Substitutions in a minibinder against SecB

The target is the protein-export protein SecB from Pseudomonadota: MSMQSPEGGPPPADSPHLRVIAQYVKELSFRNPMAATSARAADAQPTIDMGVEVKSRPIGDAGDAYEVDLHISVDAKRDDQAMFSVDLTYSGLFQFMNVQQSDVEPLLWIECPRLLFPFSRQILAEITREGGYPPLLINPIDFTPLYWAELREREAKGAPVDFQQPNPFGEPR

The starting binder is: MLYRIIYQNEEYAKYAERLFREAGKEVIRKGNEIYIDAESEEEFLDTLYEAEAYQGLISIQQV

Here is the predicted structure of the unmutated complex.
């Protein structure tokens, strides 16, 4: 298979693409119980526990728009003391243009949160800096493995154990 | 449920207020903020999208 380079023009108007209609903070919670003593927090390396979750929901009746939530939680501790915690949900409203239905879910789980991530990273850095800590700069997140894990979980929960066949007559009673 | 929408400034909120009202939705504006009642998050988001009231939007909160 050869690479096509000589056709420089823009993609056709009907090419699949994603439009970001809006993006926004949906929830931001910051707790800083060591605020009065934050200068002492610089003396030791905290233990950082981070969680990442992606959720989406359809918007409107046309089937072409979704809200995607990127939720990042951070808990920082030193020994038995909580230092700070952050819960951030950074969201985007996305419209899918010329996208096949089979491609929608990978985009929602991988591409949409990847687009939101740099903004989330900056917010986390800013809020931790305002809390009196060195800014927390999280590393880029690879959402592909998150999606593969979701797919594997679905296969484990497939058809009911007793009956793997659909009811050939259709409707329930 | 009551939702608070925060816009970059009062002018964006005034524009959004007009868009919500043109879509037939009752809202209350206080400065750069708009308050709107909805039965669910889904209904709220549908309303926001259909009214196109998202220019200048920086935050959404359920109150």
């Amino acid at each position: 298979m050869s690479m096509q380079s000589p056709e420089g023009g823009p993609p056709p108007a009907d090419s699949p693409h994603l439009r970001v209609i809006a993006q926004y903070v949906k929830e931001l919670s910051f707790r800083n119980p060591m605020a009065a003593t934050s200068a002492r927090a610089a003396d030791a390396q905290p233990t950082i526990d981070m969680g990442v979750e992606v959720k989406s929901r359809p918007i409107g009746d046309a089937g072409d728009a979704y809200e995607v939530d990127l939720h990042i939680s951070v808990d920082a501790k030193r020994d038995d003391q909580a230092m700070f915690s952050v819960d951030l949900t950074y969201s985007g409203l996305f419209q899918f243009m010329n996208v096949q239905q089979s491609d929608v879910e990978p985009l929602l789980w991988i591409e949409c949160p990847r687009l939101l991530f740099p903004f989330s990273r900056q917010i986390l850095a800013e809020i931790t800096r305002e809390g009196g800590y060195p800014p927390l700069l999280i590393n880029p997140i690879d959402f592909t493995p998150l999606y593969w894990a979701e797919l594997r979980e679905r296969e484990a929960k497939g058809a009911p154990v007793d009956f793997q066949q659909p009811n050939p007559f259709g409707e329930p009673r | 449920m009551l939702y608070r929408i925060i816009y970059q400034n009062e002018e964006y909120a005034k524009y959004a207020e007009r868009l919500f009202r043109e879509a037939g939705k009752e809202v209350i504006r206080k400065g750069n903020e708009i308050y709107i009642d909805a039965e669910s998050e889904e209904e709220f988001l549908d309303t926001l999208y259909e009214a196109e009231a998202y220019q200048g939007l920086i935050s959404i909160q359920q109150v």

Every structure and binding effect here is computed from modelled interfaces, and none is measured.

In the binder's second helix, Glu41 forms salt bridges with target Lys26 and Arg57 but lies near the like-charged Glu67. Binder Ser59, in the fourth strand, grazes target Tyr24 and Val25. Would you call p.Glu41Trp + p.Ser59Asp a gain or a loss for binding?

Prediction: Seemingly a loss, so the start remains the best design so far. The mutant has no reliable modelled placement, and either substitution could be responsible.

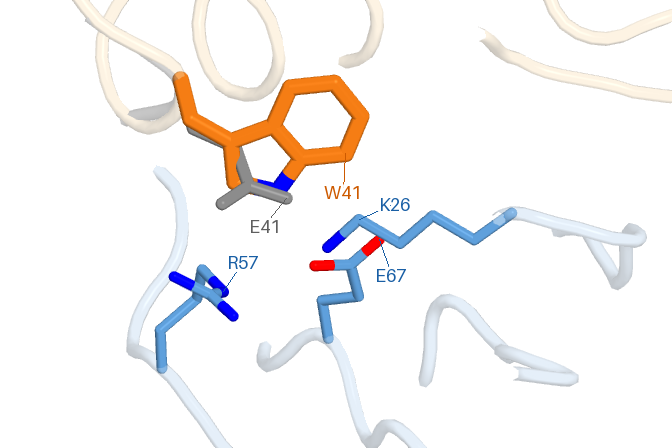
The p.Glu41Trp site near target Lys26, Arg57 and Glu67, overlaid on the earlier pose, with the old side chain gray, the new one orange and target residues blue. The close-ups each come from a single predicted structure, whose polar contacts are dashed; a bond that most other predictions lack is treated as absent in the text.

In the same helix, binder Thr47 makes no lasting contact, while Tyr49 rests against target Ile21, Ile59 and Ala65. With p.Thr47Tyr + p.Tyr49Ile, would the binder hold on more firmly?

Prediction: No, less firmly, and its position is uncertain. Isoleucine may cover that hydrophobic patch poorly, though the pairing hides each substitution's share.

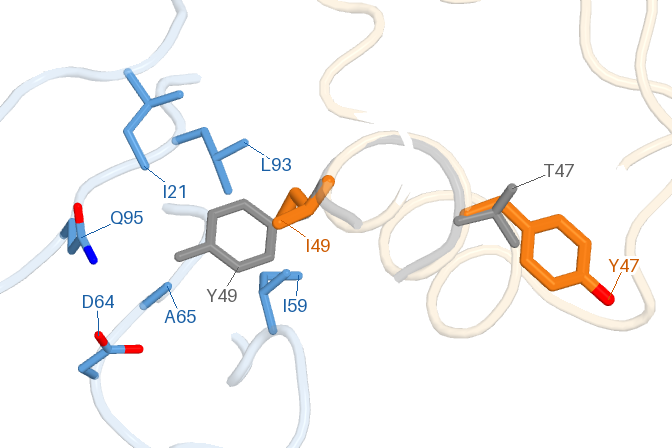
Overlay of p.Thr47Tyr + p.Tyr49Ile on the earlier pose, with target Ile21, Ile59 and Ala65.

Binder Tyr54 lies in a loop, against target Ile21 and Ala22. Changing it along with the salt-bridging Glu41 gives p.Glu41Met + p.Tyr54His. Is this a gain-of-affinity pair?

Prediction: No, affinity falls sharply, and no dependable pose emerges. The smaller, more polar histidine may suit those nonpolar neighbours badly, but methionine could also contribute.

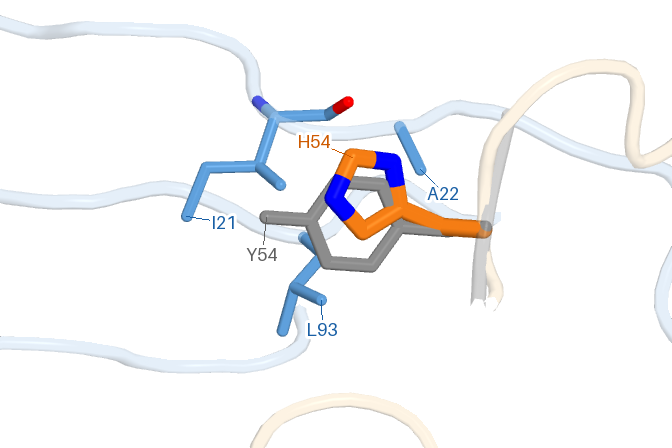
Overlay of p.Tyr54His on the earlier pose, with target Ile21 and Ala22.

Binder Asp46, in the second helix, hydrogen-bonds to the backbone of target Gly60, a loop residue that binder Glu50 just brushes. Is the p.Asp46Glu + p.Glu50Pro mutant a stronger binder?

Prediction: No, it is much weaker, with no trustworthy placement. Proline tends to disrupt helices, and glutamate's extra length could misplace the hydrogen bond. Either might explain it.

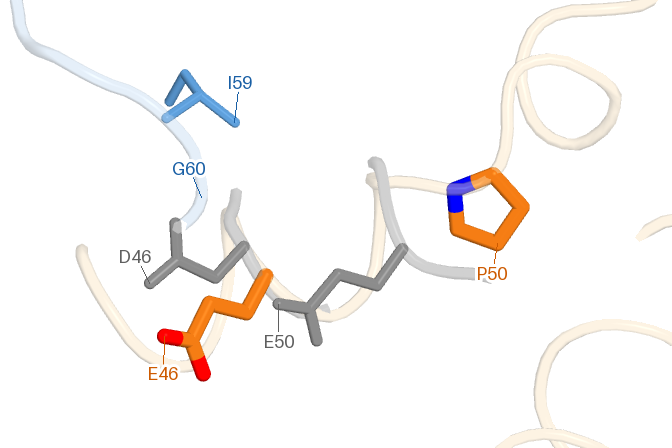
Overlay of p.Asp46Glu + p.Glu50Pro on the earlier pose, with target Ile59 and Gly60.

Binder Leu57 leans from a loop onto target Tyr24. Suppose it changes together with Asp46, the partner of target Gly60. Is p.Asp46Gln + p.Leu57Arg going to bind worse?

Prediction: Yes, far worse, and the pose is unresolved. A longer residue at 46 and a charge in a hydrophobic contact are both plausible causes.

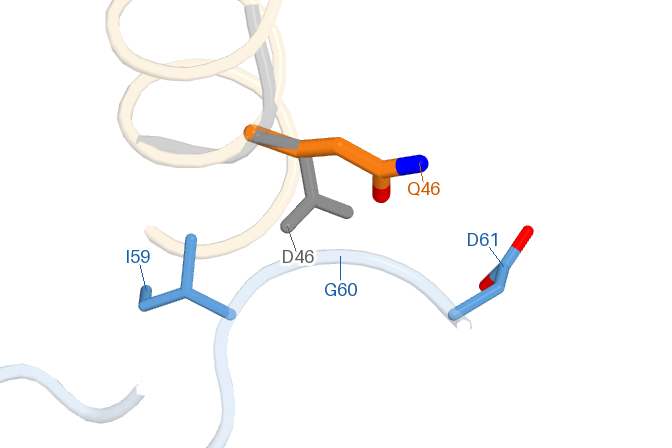
Overlay of p.Asp46Gln on the earlier pose, with target Ile59, Gly60 and Asp61.

Now take binder Tyr54 alone, with its ring against target Ile21 and Ala22. In your view, is p.Tyr54Leu a gain or a loss?

Prediction: Seemingly a large loss, leaving no credible pose. Leucine is hydrophobic too, so the site probably depends on tyrosine's reach or flat shape.

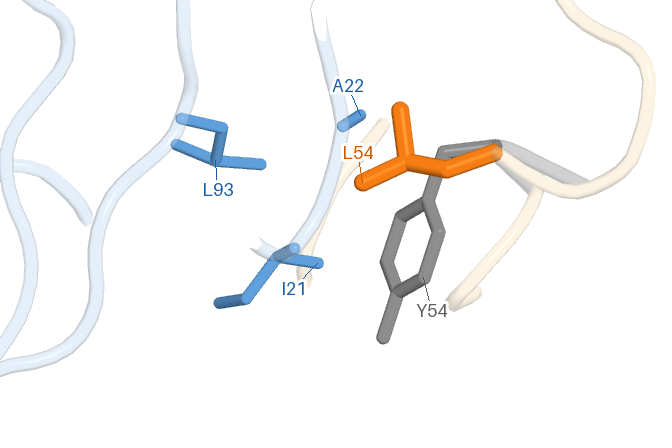
Overlay of p.Tyr54Leu on the earlier pose, with target Ile21, Ala22 and Leu93.

Binder Leu45, in the second helix, nestles against target Ile59 and Glu67. Would p.Leu45Asn give a firmer hold?

Prediction: No, a much looser one, without a settled position. Asparagine is close to leucine in size, but its polar amide is probably a poor partner for the target's isoleucine.

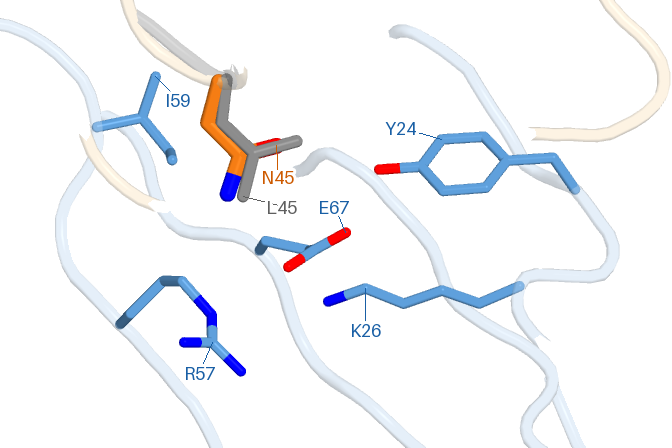
Overlay of p.Leu45Asn on the earlier pose, with target Arg57, Ile59 and Glu67.

Return to binder Tyr49, which covers target Ile21, Ile59 and Ala65. Is p.Tyr49Arg a gain-of-affinity substitution?

Prediction: No, it greatly reduces affinity, and the binder cannot be placed reliably. Arginine has the length, but a flexible, charged chain is likely a poor replacement for a ring on this nonpolar surface.

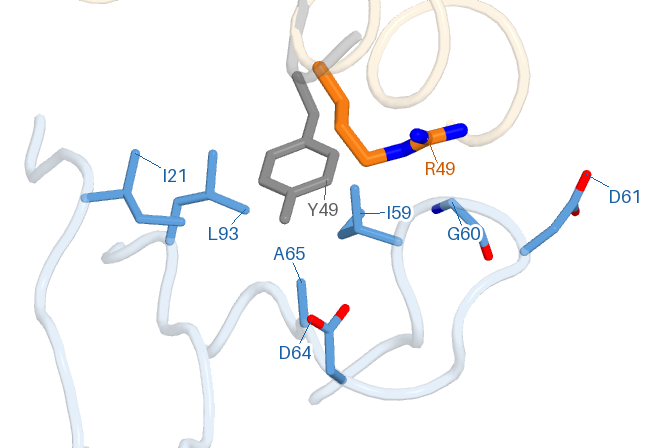
Overlay of p.Tyr49Arg on the earlier pose, with target Ile21, Ile59, Asp64 and Ala65.

The substitution p.Leu45Phe puts a larger hydrophobic residue where the binder's leucine meets target Ile59 and Glu67. Is this mutant a stronger binder?

Prediction: No, it is far weaker, and its pose is doubtful. The rigid ring may not fit the space that leucine fills.

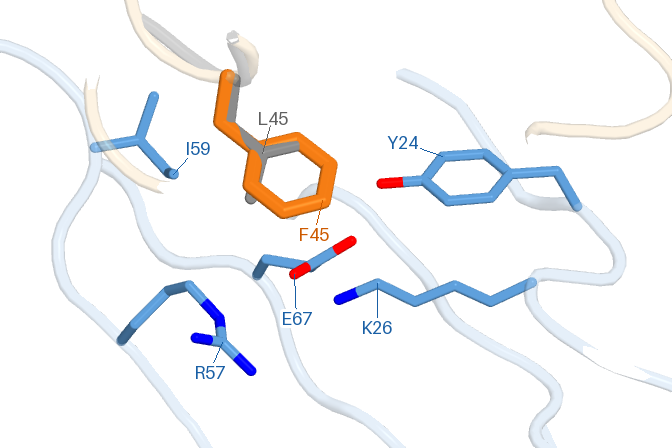
Overlay of p.Leu45Phe on the earlier pose, with target Arg57, Ile59 and Glu67.

With p.Tyr49Ile + p.Leu57Phe, the binder gives up a ring beside target Ile21, Ile59 and Ala65 and acquires one beside Tyr24. Will it bind worse?

Prediction: Yes, much worse, with no convincing placement. Both mutants carrying Ile49 lose ground, which casts suspicion on it, but neither tests it alone.

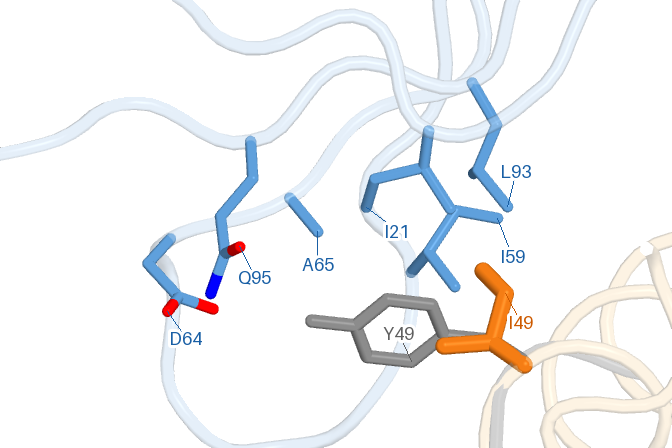
Overlay of p.Tyr49Ile on the earlier pose, with target Ile21, Ile59 and Ala65.

Next, p.Glu41Ser + p.Tyr49Leu replaces both the binder's acid facing target Lys26 and Arg57 and its ring on the Ile59 patch. Would you judge this a gain or a loss?

Prediction: Seemingly a heavy loss, and the pose is again uncertain. Both side chains become shorter and may fall short of their partners, though their effects cannot be separated.

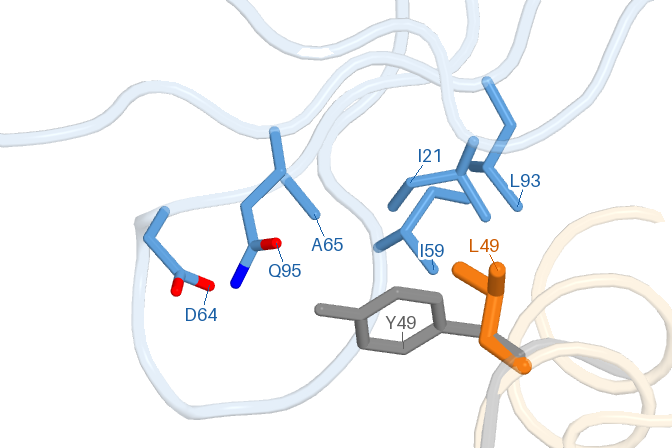
Overlay of p.Tyr49Leu on the earlier pose, with target Ile21, Ile59 and Ala65.

Methionine offers a long, pliable, nonpolar chain where binder Tyr49 meets target Ile21, Ile59 and Ala65. With p.Tyr49Met, would the binder grip more firmly?

Prediction: No, far less firmly, and no secure pose is found. Together with the other replacements here, this suggests that the patch needs tyrosine's broad ring as well as hydrophobicity.

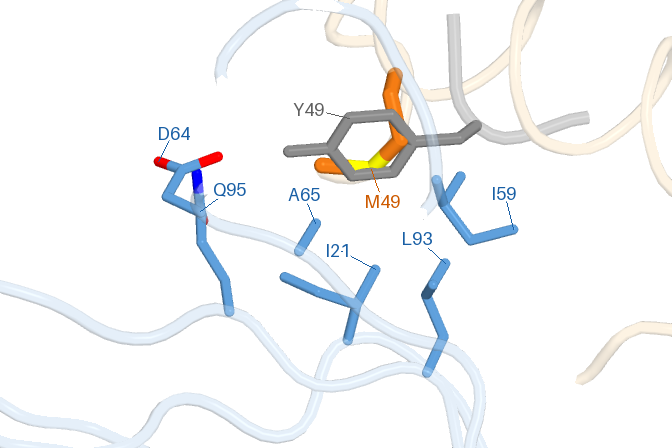
Close-up of p.Tyr49Met with target Ile21, Ile59 and Ala65.

Binder Leu45 touches both the nonpolar Ile59 and the acidic Glu67 of the target. Is p.Leu45Lys a gain-of-affinity substitution?

Prediction: No, affinity drops steeply, and the placement is unreliable. Lysine could in principle pair with target Glu67, but it probably packs less well and brings positive charge near target Lys26 and Arg57.

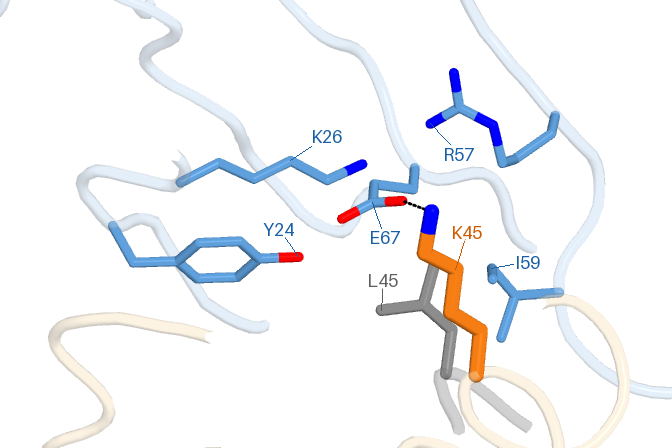
Close-up of p.Leu45Lys with target Lys26, Arg57, Ile59 and Glu67.

The best design so far is still the start, where Glu42 in the second helix has no persistent contact with the target. Is the p.Glu42Asp mutant a stronger binder?

Prediction: Yes, much stronger, and it becomes the best design so far. Asp42 forms a salt bridge with target Arg57, although binder Leu45 loses its contact with target Ile59. The charge is unchanged, so the likely advantage is geometry: a shorter, less mobile side chain may hold its carboxylate where the arginine can reach it.

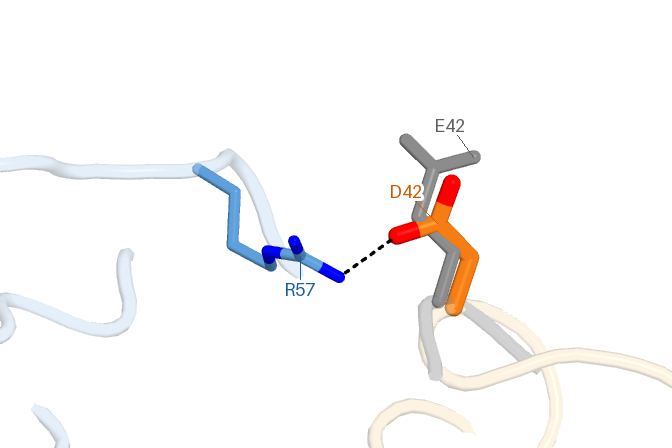
Close-up of p.Glu42Asp with target Arg57.

With Asp42 in place, binder Glu41 still bridges to target Lys26 and Arg57, lies against Arg57 and sits near Glu67. Binder Ser59 now hydrogen-bonds to the backbone of target Val25. Is p.Glu41Tyr + p.Ser59Leu going to bind worse?

Prediction: No, better, and both substitutions join Asp42 in the best design so far. Tyr41 hydrogen-bonds to target Lys26 and Glu67 and presses against both of them and Arg57, while binder Leu59 rests on target Val25. Tyrosine may relieve repulsion from Glu67 while Asp42 supplies an acid for Arg57, and leucine adds hydrophobic contact. Neither is tested alone, so the credit belongs to the pair.

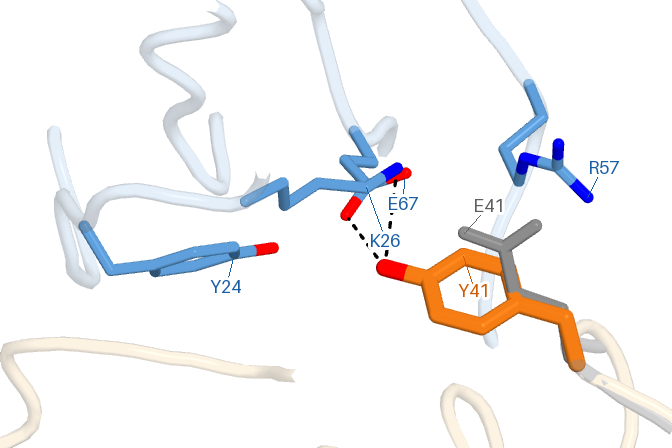
Close-up of p.Glu41Tyr with target Lys26, Arg57 and Glu67.

In this design, binder Leu45 is tucked against target Arg57, Ile59 and Glu67. Would you expect p.Leu45Ala to be a gain or a loss?

Prediction: Seemingly a loss, so leucine stays. Ala45 only skims target Ile59, and its methyl group probably leaves a gap where leucine fits.

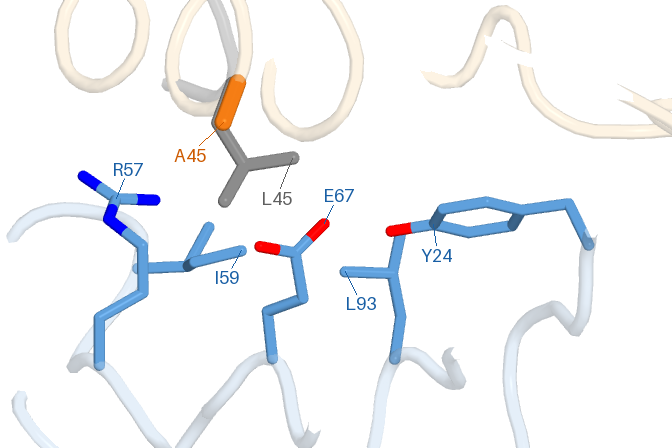
Close-up of p.Leu45Ala with target Arg57, Ile59 and Glu67.

Binder Leu57 still lies against target Tyr24 in the best design so far. Would p.Leu57Ser make the hold firmer?

Prediction: No, far looser, with no dependable pose, so the substitution is dropped. Small, polar serine presumably cannot replace leucine's contact with the aromatic ring.

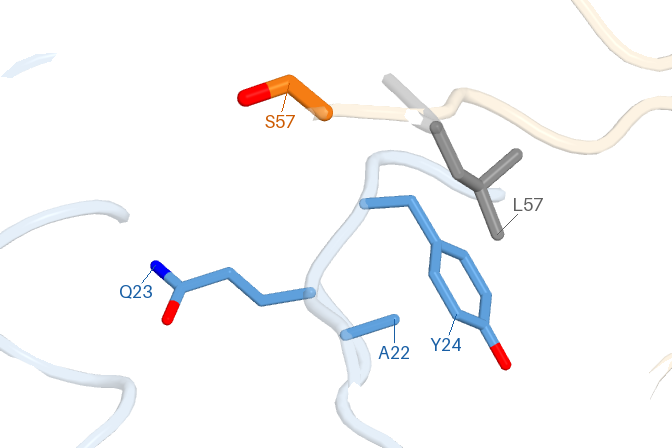
Overlay of p.Leu57Ser on the earlier pose, with target Ala22, Gln23 and Tyr24.

The best design overall carries p.Glu41Tyr + p.Glu42Asp + p.Ser59Leu. It is predicted to bind far better than the start, through a confidently modelled interface, and its sequence is: MLYRIIYQNEEYAKYAERLFREAGKEVIRKGNEIYIDAESYDEFLDTLYEAEAYQGLILIQQV

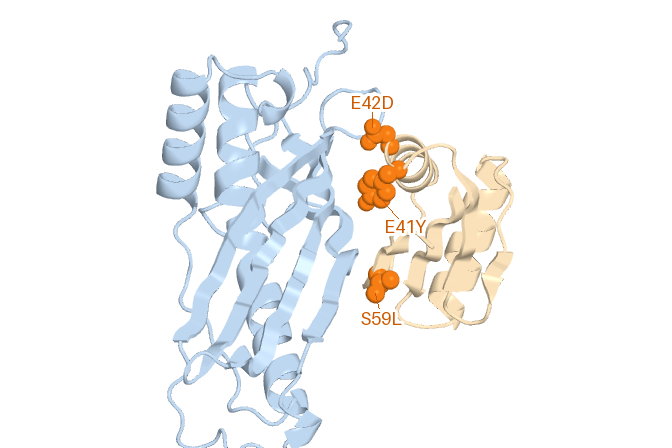
The final complex, with the target pale blue, the binder pale orange and the side chains that differ from the start as orange spheres.

So what does SecB want from a binder? At the target's charged cluster of Lys26, Arg57 and Glu67, the predictions favor a short acid at binder position 42 to pair with Arg57. Alongside it they favor tyrosine at 41, tested together with leucine at 59, which meets target Val25.

Nearby, they favor closely fitted hydrophobic side chains on the binder: Leu45 against target Arg57, Ile59 and Glu67, Tyr49 over Ile59 and Ala65, Tyr54 on Ile21, and Leu57 on Tyr24. The final model also keeps binder Asp46 bonded to the backbone of target Gly60, although Asp46 is never changed alone. Binder Ile58 and Ile60 pair their backbone with target Val25, and Ile60 also touches target Tyr24, but neither isoleucine is varied.

The predictions argue against polar, charged, tiny or bulky residues at binder position 45, nonaromatic replacements at 49 and 54, and a small polar residue at 57. At the hydrophobic sites, they favor the right shape as well as the right chemistry.